# Substitutions in a nanobody against a Bacteroidales MPN domain-containing protein

Target, an MPN domain-containing protein from Bacteroidales: MQIRSSQDIAKVMAVAFEDCMEHHEEVSVLFLNRQNRVLGISTISKGGMNEATVDIRIILQTALKVHSAGIALSHNHPAGTALPSSQDIELTRKIKMGCQAIGIDLLDHLIITSDSYSSFADEGLL

Starting nanobody, numbered sequentially along the chain: QVQLVESGGGSVQAGGSLRLSCAASGQTSSINVFGWFRQAPGKEREGVAALATSNGRTYYADSVKGRFTVSLDNAKNTVYLQMNSLKPEDTALYYCAADVTGDVLSLEPEVYDYWGQGTQVTVSA

Predicted starting complex, target first:
Amino acid sequence: MQIRSSQDIAKVMAVAFEDCMEHHEEVSVLFLNRQNRVLGISTISKGGMNEATVDIRIILQTALKVHSAGIALSHNHPAGTALPSSQDIELTRKIKMGCQAIGIDLLDHLIITSDSYSSFADEGLL
Amino acid sequence: QVQLVESGGGSVQAGGSLRLSCAASGQTSSINVFGWFRQAPGKEREGVAALATSNGRTYYADSVKGRFTVSLDNAKNTVYLQMNSLKPEDTALYYCAADVTGDVLSLEPEVYDYWGQGTQVTVSA
């Protein structure tokens, strides 16, 4: 599958959150090659977007293992708002710094709810 | 160590169905992802479907979406590939694979640590 927009990321990632959407937060990473084709998807946290449950080293290690050129983050908000928290913003910045250090692009971070999503890239938050 | 044994291959006419099985043995609790791959003569091995053992989530190649379904029986440590609406283009040697080091739903063969010997699927026009 080739990714052309945040809507494409949202479609792929909506399946990943289907069974947890209104119950609890999960964090998933989409791995992409240089042509923006999906290499794979990993669920990296079942406890939300915080440093206790999201290990940046695992994200970067996994991205290298599958030969990624870029990654996209996503997580769901069971409460139904697609607005990022201050924790979401800060952890995204750290992940972006880590990606830059090893030559991988952080292409986007999506916050997904049952009926909508928001995109850090679209909102100018990357 | 993990061993994977595929079965269920065979010959079928276009439009038919087959169900492949992959029995895992050994250190099966270490398996994070199962993958199904296929290789037609003269072509590269390509990913077909993947299944994560922790949550049952799946990922499919575009060429098989809606026709193939991967599933897991944890009690038997057996992963299945239900193949419906088969086409001659689906003719290939089908391999089961297991990833014990990562947790990535991936169609890239390099992700997988262990491989079966394969089972042949032949679809006639």
């Amino acid at each position: 599958m080739q990714i052309r927009s945040s809507q494409d990321i949202a479609k792929v990632m909506a399946v990943a959150f289907e069974d947890c959407m209104e119950h609890h937060e999960e964090v998933s990473v989409l791995f992409l090659n240089r042509q923006n084709r999906v290499l794979g998807i990993s669920t990296i946290s079942k406890g939300g977007m915080n440093e206790a449950t999201v290990d940046i080293r695992i994200i970067l290690q996994t991205a290298l293992k599958v030969h990624s050129a870029g990654i996209a983050l996503s997580h769901n908000h069971p409460a139904g708002t697609a607005l990022p928290s201050s924790q979401d913003i800060e952890l995204t910045r750290k992940i972006k710094m880590g990606c830059q250090a090893i030559g991988i692009d952080l292409l986007d971070h999506l916050i997904i709810t049952s009926d909508s999503y928001s995109s850090f890239a679209d909102e100018g938050l990357l | 160590q993990v061993q994977l044994v595929e079965s269920g291959g065979g010959s079928v006419q276009a439009g038919g169905s087959l169900r492949l099985s992959c029995a895992a043995s050994g250190q099966t609790s270490s398996i994070n992802v199962f993958g199904w791959f296929r290789q037609a003569p003269g072509k590269e091995r390509e990913g077909v479907a993947a299944l994560a053992t922790s949550n049952g989530r799946t990922y499919y190649a575009d060429s098989v979406k809606g026709r193939f379904t991967v599933s897991l029986d944890n009690a038997k440590n057996t992963v299945y590939l239900q193949m419906n609406s088969l086409k001659p283009e689906d003719t290939a040697l089908y391999y089961c694979a297991a990833d014990v080091t990562g947790d990535v739903l991936s169609l890239e063969p390099e992700v997988y640590d262990y491989w079966g010997q394969g089972t042949q699927v032949t679809v006639s026009a």

All structures and effects on binding described here were computed, and none was measured.

## 1. S54N, D103E, L105P

Together, S54N, D103E and L105P were predicted to be strongly deleterious, and the variant could not be placed reliably on the target. In the parent's CDR3, the D103 backbone hydrogen-bonded to target S42, and L105 paired backbone to backbone with target I41. Proline lacks an amide hydrogen and restricts the chain, so it may have disrupted this pairing.

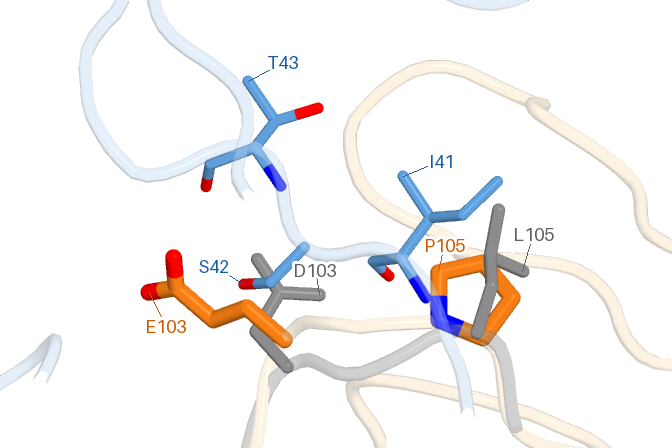
L105P and D103E overlaid on the parent's pose near target I41, S42 and T43, with old side chains gray, new ones orange and target residues blue. Only one of the repeated predictions is pictured each time, with dashes for its possible hydrogen bonds; the description keeps to bonds found in a majority of the models.

## 2. R57W, V104K, S106M

The variant carrying R57W, V104K and S106M was predicted to be strongly deleterious and had no dependable pose. R57, in CDR2, had formed a salt bridge with target E26 and hydrogen bonds to target T43 and the A16 backbone, a network tryptophan could not reproduce. V104K put a charge where valine had rested against target F31, G40, I41 and V66. Either change could have been costly.

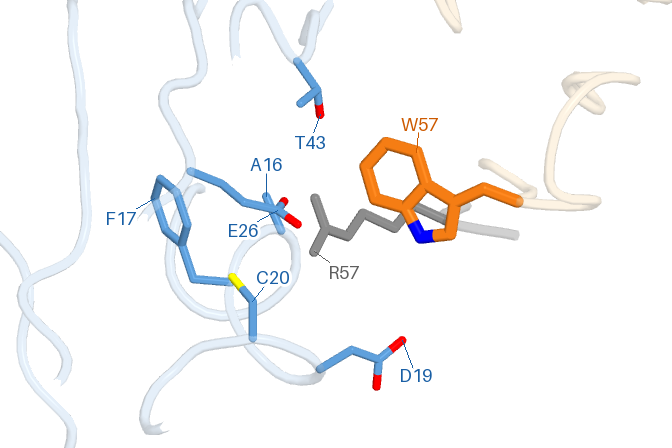
R57W among target A16, D19, E26 and T43.

## 3. S54D, L105M

Combining S54D with L105M was predicted to be neutral, and the parent was kept. Aspartate, like serine, only grazed target K46 from CDR2. Methionine preserved the backbone pairing with target I41, suggesting that this bond tolerated a different hydrophobic side chain.

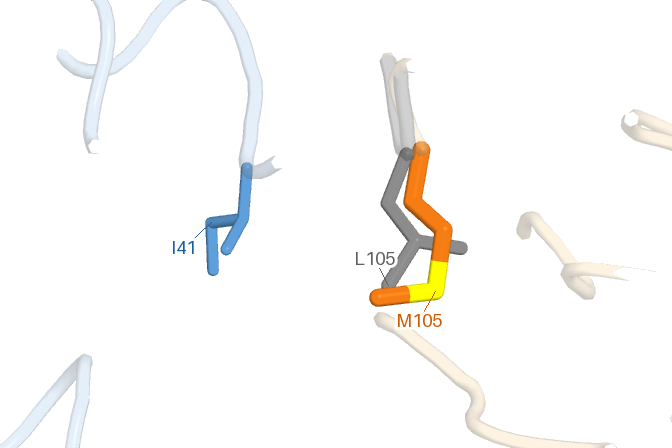
L105M beside target I41.

## 4. R57F, V111K

A strongly deleterious effect was predicted for R57F with V111K, and no reliable complex emerged. Phenylalanine offered neither the charge nor the hydrogen-bond donors that arginine had presented to target E26, T43 and A16. In CDR3, lysine replaced a valine that had lain against hydrophobic target V66.

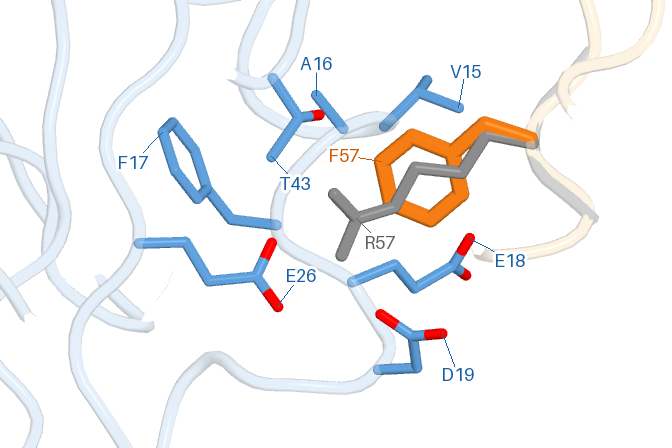
R57F overlaid on the parent's pose near target A16, D19, E26 and T43.

## 5. V104D, L107Q

V104D and L107Q were jointly predicted to be strongly deleterious, leaving the binding mode uncertain. Binder L107 had only brushed target L39, whereas V104 had occupied the patch around target F31, I41 and V66. The cost of burying a carboxylate there seemed the likelier cause.

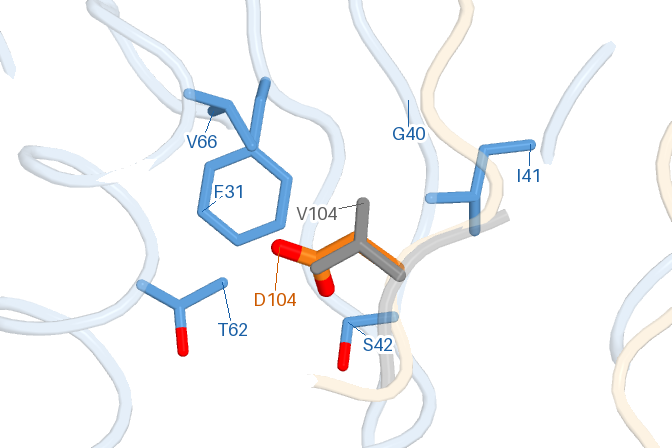
V104D overlaid on the parent's pose near target F31, G40, I41 and V66.

## 6. N32K, G102I, S106T

The combination of N32K, G102I and S106T was predicted to be strongly beneficial and became the parent. Glycine had scarcely reached target K65, but isoleucine packed against Q61, T62 and K65 on a target helix. T106 kept serine's hydrogen bond to the target L39 backbone, and position 32 in CDR1 made no lasting contact before or after. Binder N55 also gained a hydrogen bond to target T43, and V104 reached target T62. The added helix packing was the most plausible source of the gain, though it was not tested alone.

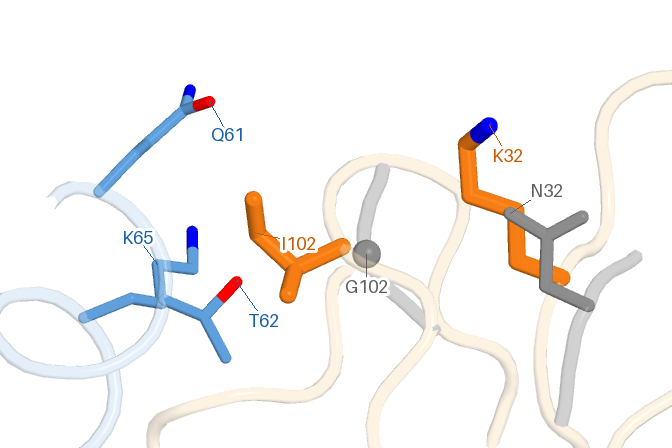
G102I and N32K, with target Q61, T62 and K65.

## 7. L105M, E110Q

L105M with E110Q was predicted to be beneficial, and both were carried forward. Methionine kept the backbone bond to target I41 and now packed against that residue. Glutamate had barely met target H67, whereas glutamine lay against it and hydrogen-bonded to both it and the target V66 backbone. Binder T101 also picked up a bond to target K65. Since L105M had been part of a neutral variant, E110Q probably contributed more.

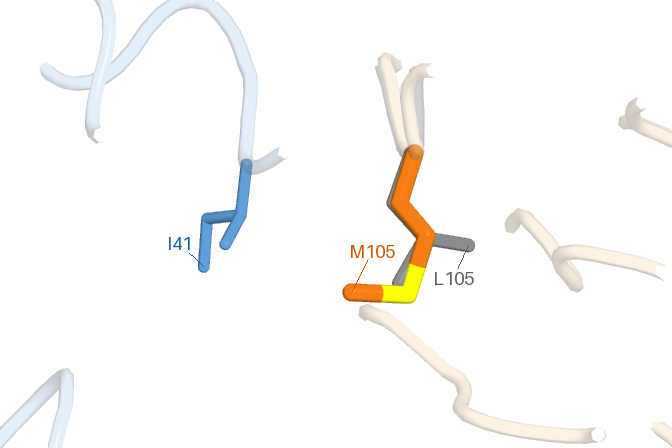
L105M next to target I41.

## 8. T101D, Q110H

The pair T101D and Q110H was predicted to be beneficial and gave the next parent. Histidine traded glutamine's hydrogen bonds for one to the target K65 backbone and packed against target V66 and H67. D101 lost threonine's bond to target K65 and made only marginal contact. The ring's broader packing may have helped, as might long-range attraction between aspartate and lysine, but the two could not be separated.

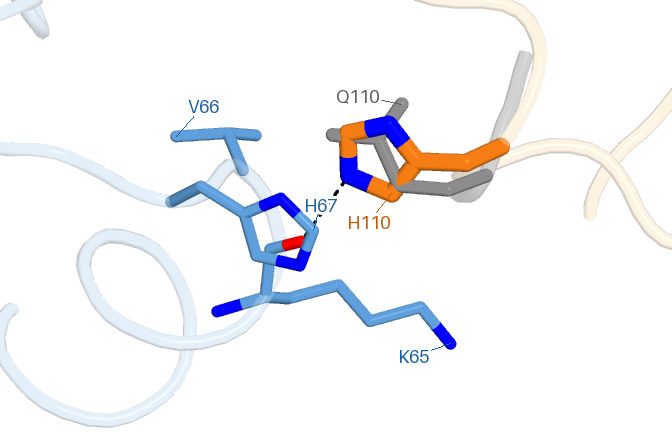
Q110H beside target K65, V66 and H67.

## 9. T106S, V111G

Introducing T106S and V111G was predicted to be strongly deleterious. Serine retained the bond to the target L39 backbone. Glycine, however, gave up valine's packing against target K65 and V66, and neighbouring binder H110 lost its backbone partner at target K65. V111 may therefore have both covered the helix and steadied this part of CDR3.

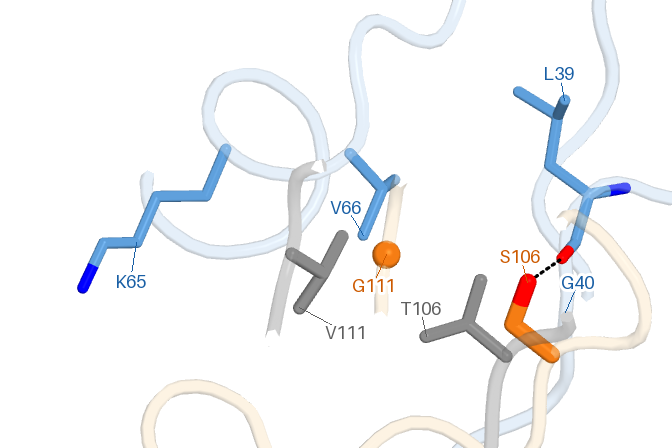
T106S and V111G with target L39, G40, K65 and V66.

## 10. T106N, L107F

For T106N with L107F, the predicted effect was deleterious. Asparagine lost the hydrogen bond to the target L39 backbone, and phenylalanine, like leucine, hardly engaged that residue. Binder I102 lost target T62, while V104 exchanged target V66 for I41 and S42. A short hydroxyl side chain at 106 seemed to hold the loop in place better than an amide.

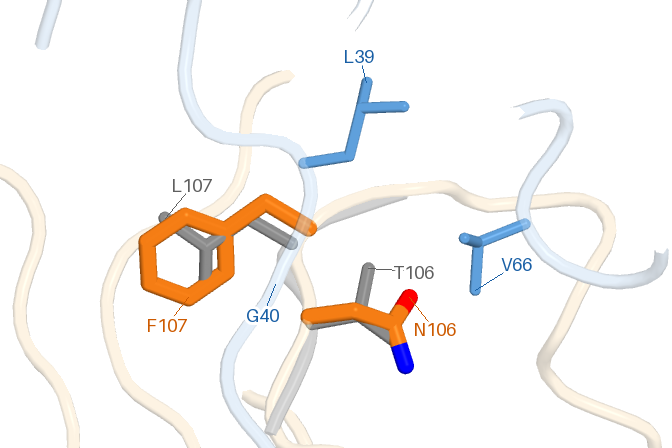
T106N and L107F near target L39, G40 and V66.

## 11. I102G, T106S, H110E

Restoring the starting residues through I102G, T106S and H110E was predicted to be strongly deleterious. Neither G102 nor E110 kept a stable contact, and binder N55 and R57 both lost their bonds to target T43. S106 still bonded to the target L39 backbone, so the lost packing at 102 and 110 was the more likely explanation.

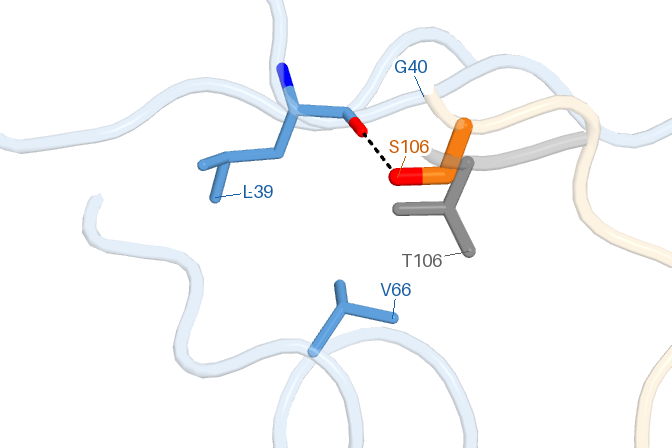
T106S near target L39, G40 and V66.

## 12. Y59I, I102Q

Y59I plus I102Q was predicted to be neutral, so neither was retained. In CDR2, isoleucine gave up most of tyrosine's contact with target V38 and I41. Q102 still packed against target K65 and added a hydrogen bond to target T62. Position 102 apparently accepted a polar side chain long enough to reach the helix, although opposing effects could have cancelled.

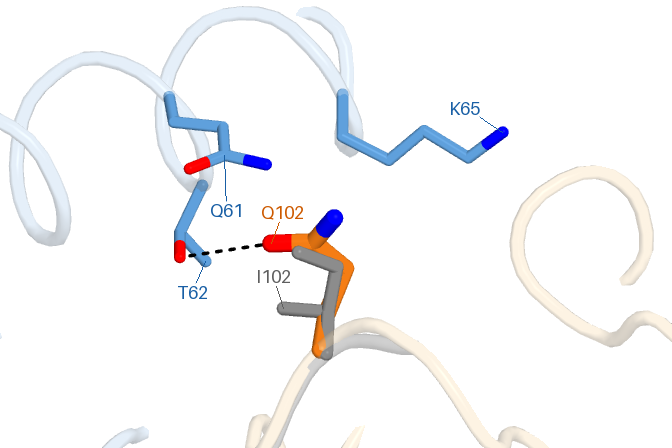
I102Q beside target Q61, T62 and K65.

## 13. D103Y, V104D, V111D

The set D103Y, V104D and V111D was predicted to be strongly deleterious and yielded no trustworthy pose. Both binder valines had packed against target V66, so two carboxylates now faced a largely nonpolar surface, a probable source of the penalty. The effect of tyrosine at 103, whose backbone had bonded to target S42, remained unresolved.

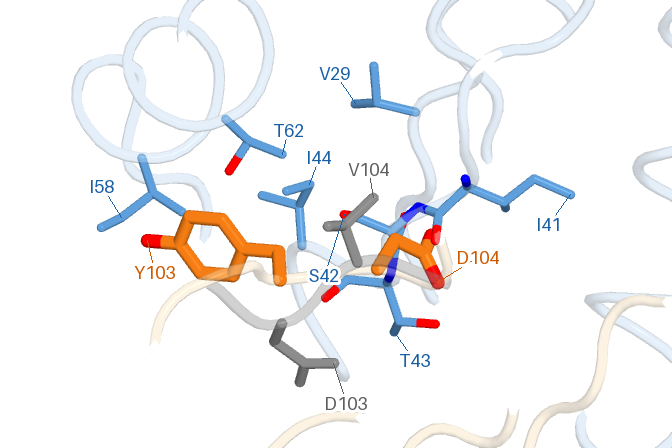
D103Y and V104D overlaid on the parent's pose near target I41, S42, T43 and T62.

## 14. R57W, I102S, H110Y

With R57W, I102S and H110Y, the prediction was strongly deleterious. Tryptophan rested against target A16 and I41 but lost arginine's hydrogen bonds and its salt bridges to target D19 and E26. Serine barely reached target T62 and K65. Tyrosine kept the ring packing against target V66 and H67 and bonded to the V66 backbone, making the other two substitutions likelier causes.

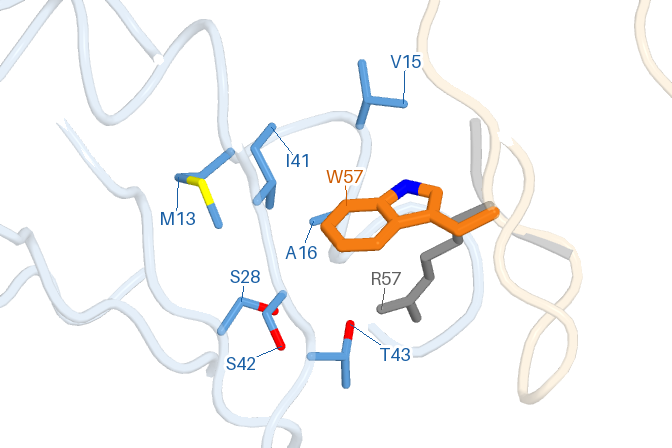
R57W among target A16, S28, I41 and T43.

## 15. S54N, E108R, H110E

S54N, E108R and H110E together were predicted to be strongly deleterious. Position 54 stayed peripheral, and R108 kept contact with target L39 while adding packing against V66 and a bond to H67. However, E110 lost histidine's hydrogen bond and packing, and binder V111 came away from target V66. Arginine's new contacts did not compensate and may have displaced those of its neighbours.

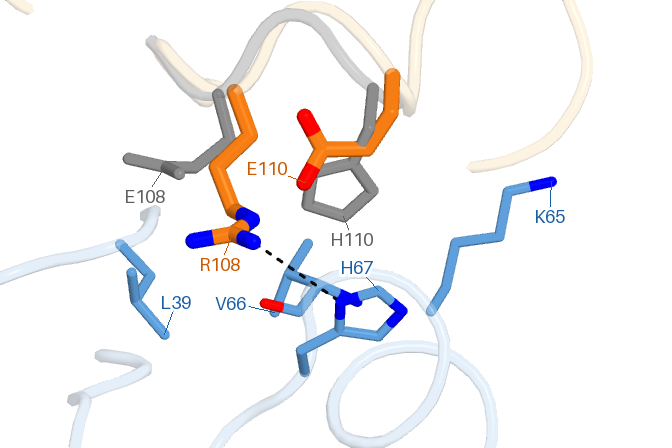
E108R and H110E with target L39, K65, V66 and H67.

## 16. V104F, V111I

Enlarging two valines through V104F and V111I was predicted to be strongly deleterious. F104 reached target L39 but left T62, and I111 kept target V66 but left K65. Binder R57, I102 and H110 also lost interactions with target T43, T62 and K65, respectively. These scattered losses suggested that the extra bulk had unseated the binder despite its hydrophobic character.

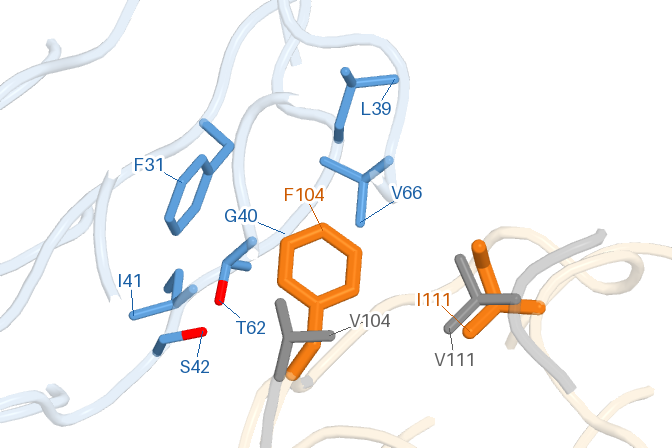
V104F and V111I near target F31, L39, T62 and V66.

## 17. S54T, E108N

Pairing S54T with E108N was predicted to be strongly deleterious. T54 stayed at the fringe of target K46. The shorter N108 lost glutamate's packing against target L39, and binder H110 no longer packed against target V66. These modest changes did not fully explain the size of the effect.

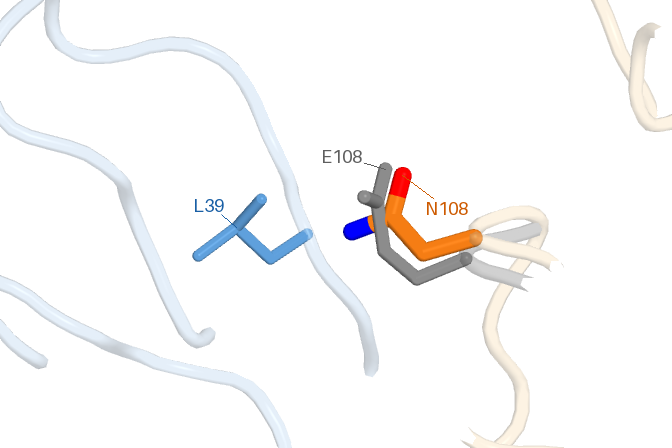
E108N beside target L39.

## Final design and target preferences

The best design was variant 8: QVQLVESGGGSVQAGGSLRLSCAASGQTSSIKVFGWFRQAPGKEREGVAALATSNGRTYYADSVKGRFTVSLDNAKNTVYLQMNSLKPEDTALYYCAADVDIDVMTLEPHVYDYWGQGTQVTVSA

It carried N32K, T101D, G102I, L105M, S106T and E110H, which together were predicted to be strongly beneficial relative to the start.

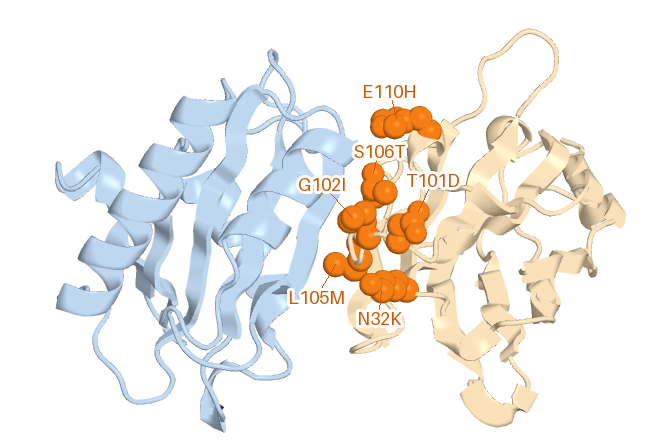
The final complex, with the target pale blue, the binder pale orange and side chains that differ from the start as orange spheres.

Because every variant combined substitutions, preferences at single positions remained inferences. The predictions favored a CDR3 spanning the target's L39–S42 strand and its Q61–V66 helical surface. Along the strand, this meant backbone hydrogen bonds from binder 103 and 105, leucine or methionine at 105, a small hydroxyl side chain at 106 and glutamate at 108. Against the helix, it meant isoleucine or possibly glutamine at 102, compact valines at 104 and 111, and histidine or glutamine at 110 beside target H67. In CDR2, the predictions favored R57 facing target D19 and E26, with N55 bonding to target T43.

They disfavored variants with aromatics at binder 57, proline at 105, glycine or serine at 102, glutamate at 110, glycine at 111, or added charge or bulk at 104 and 111.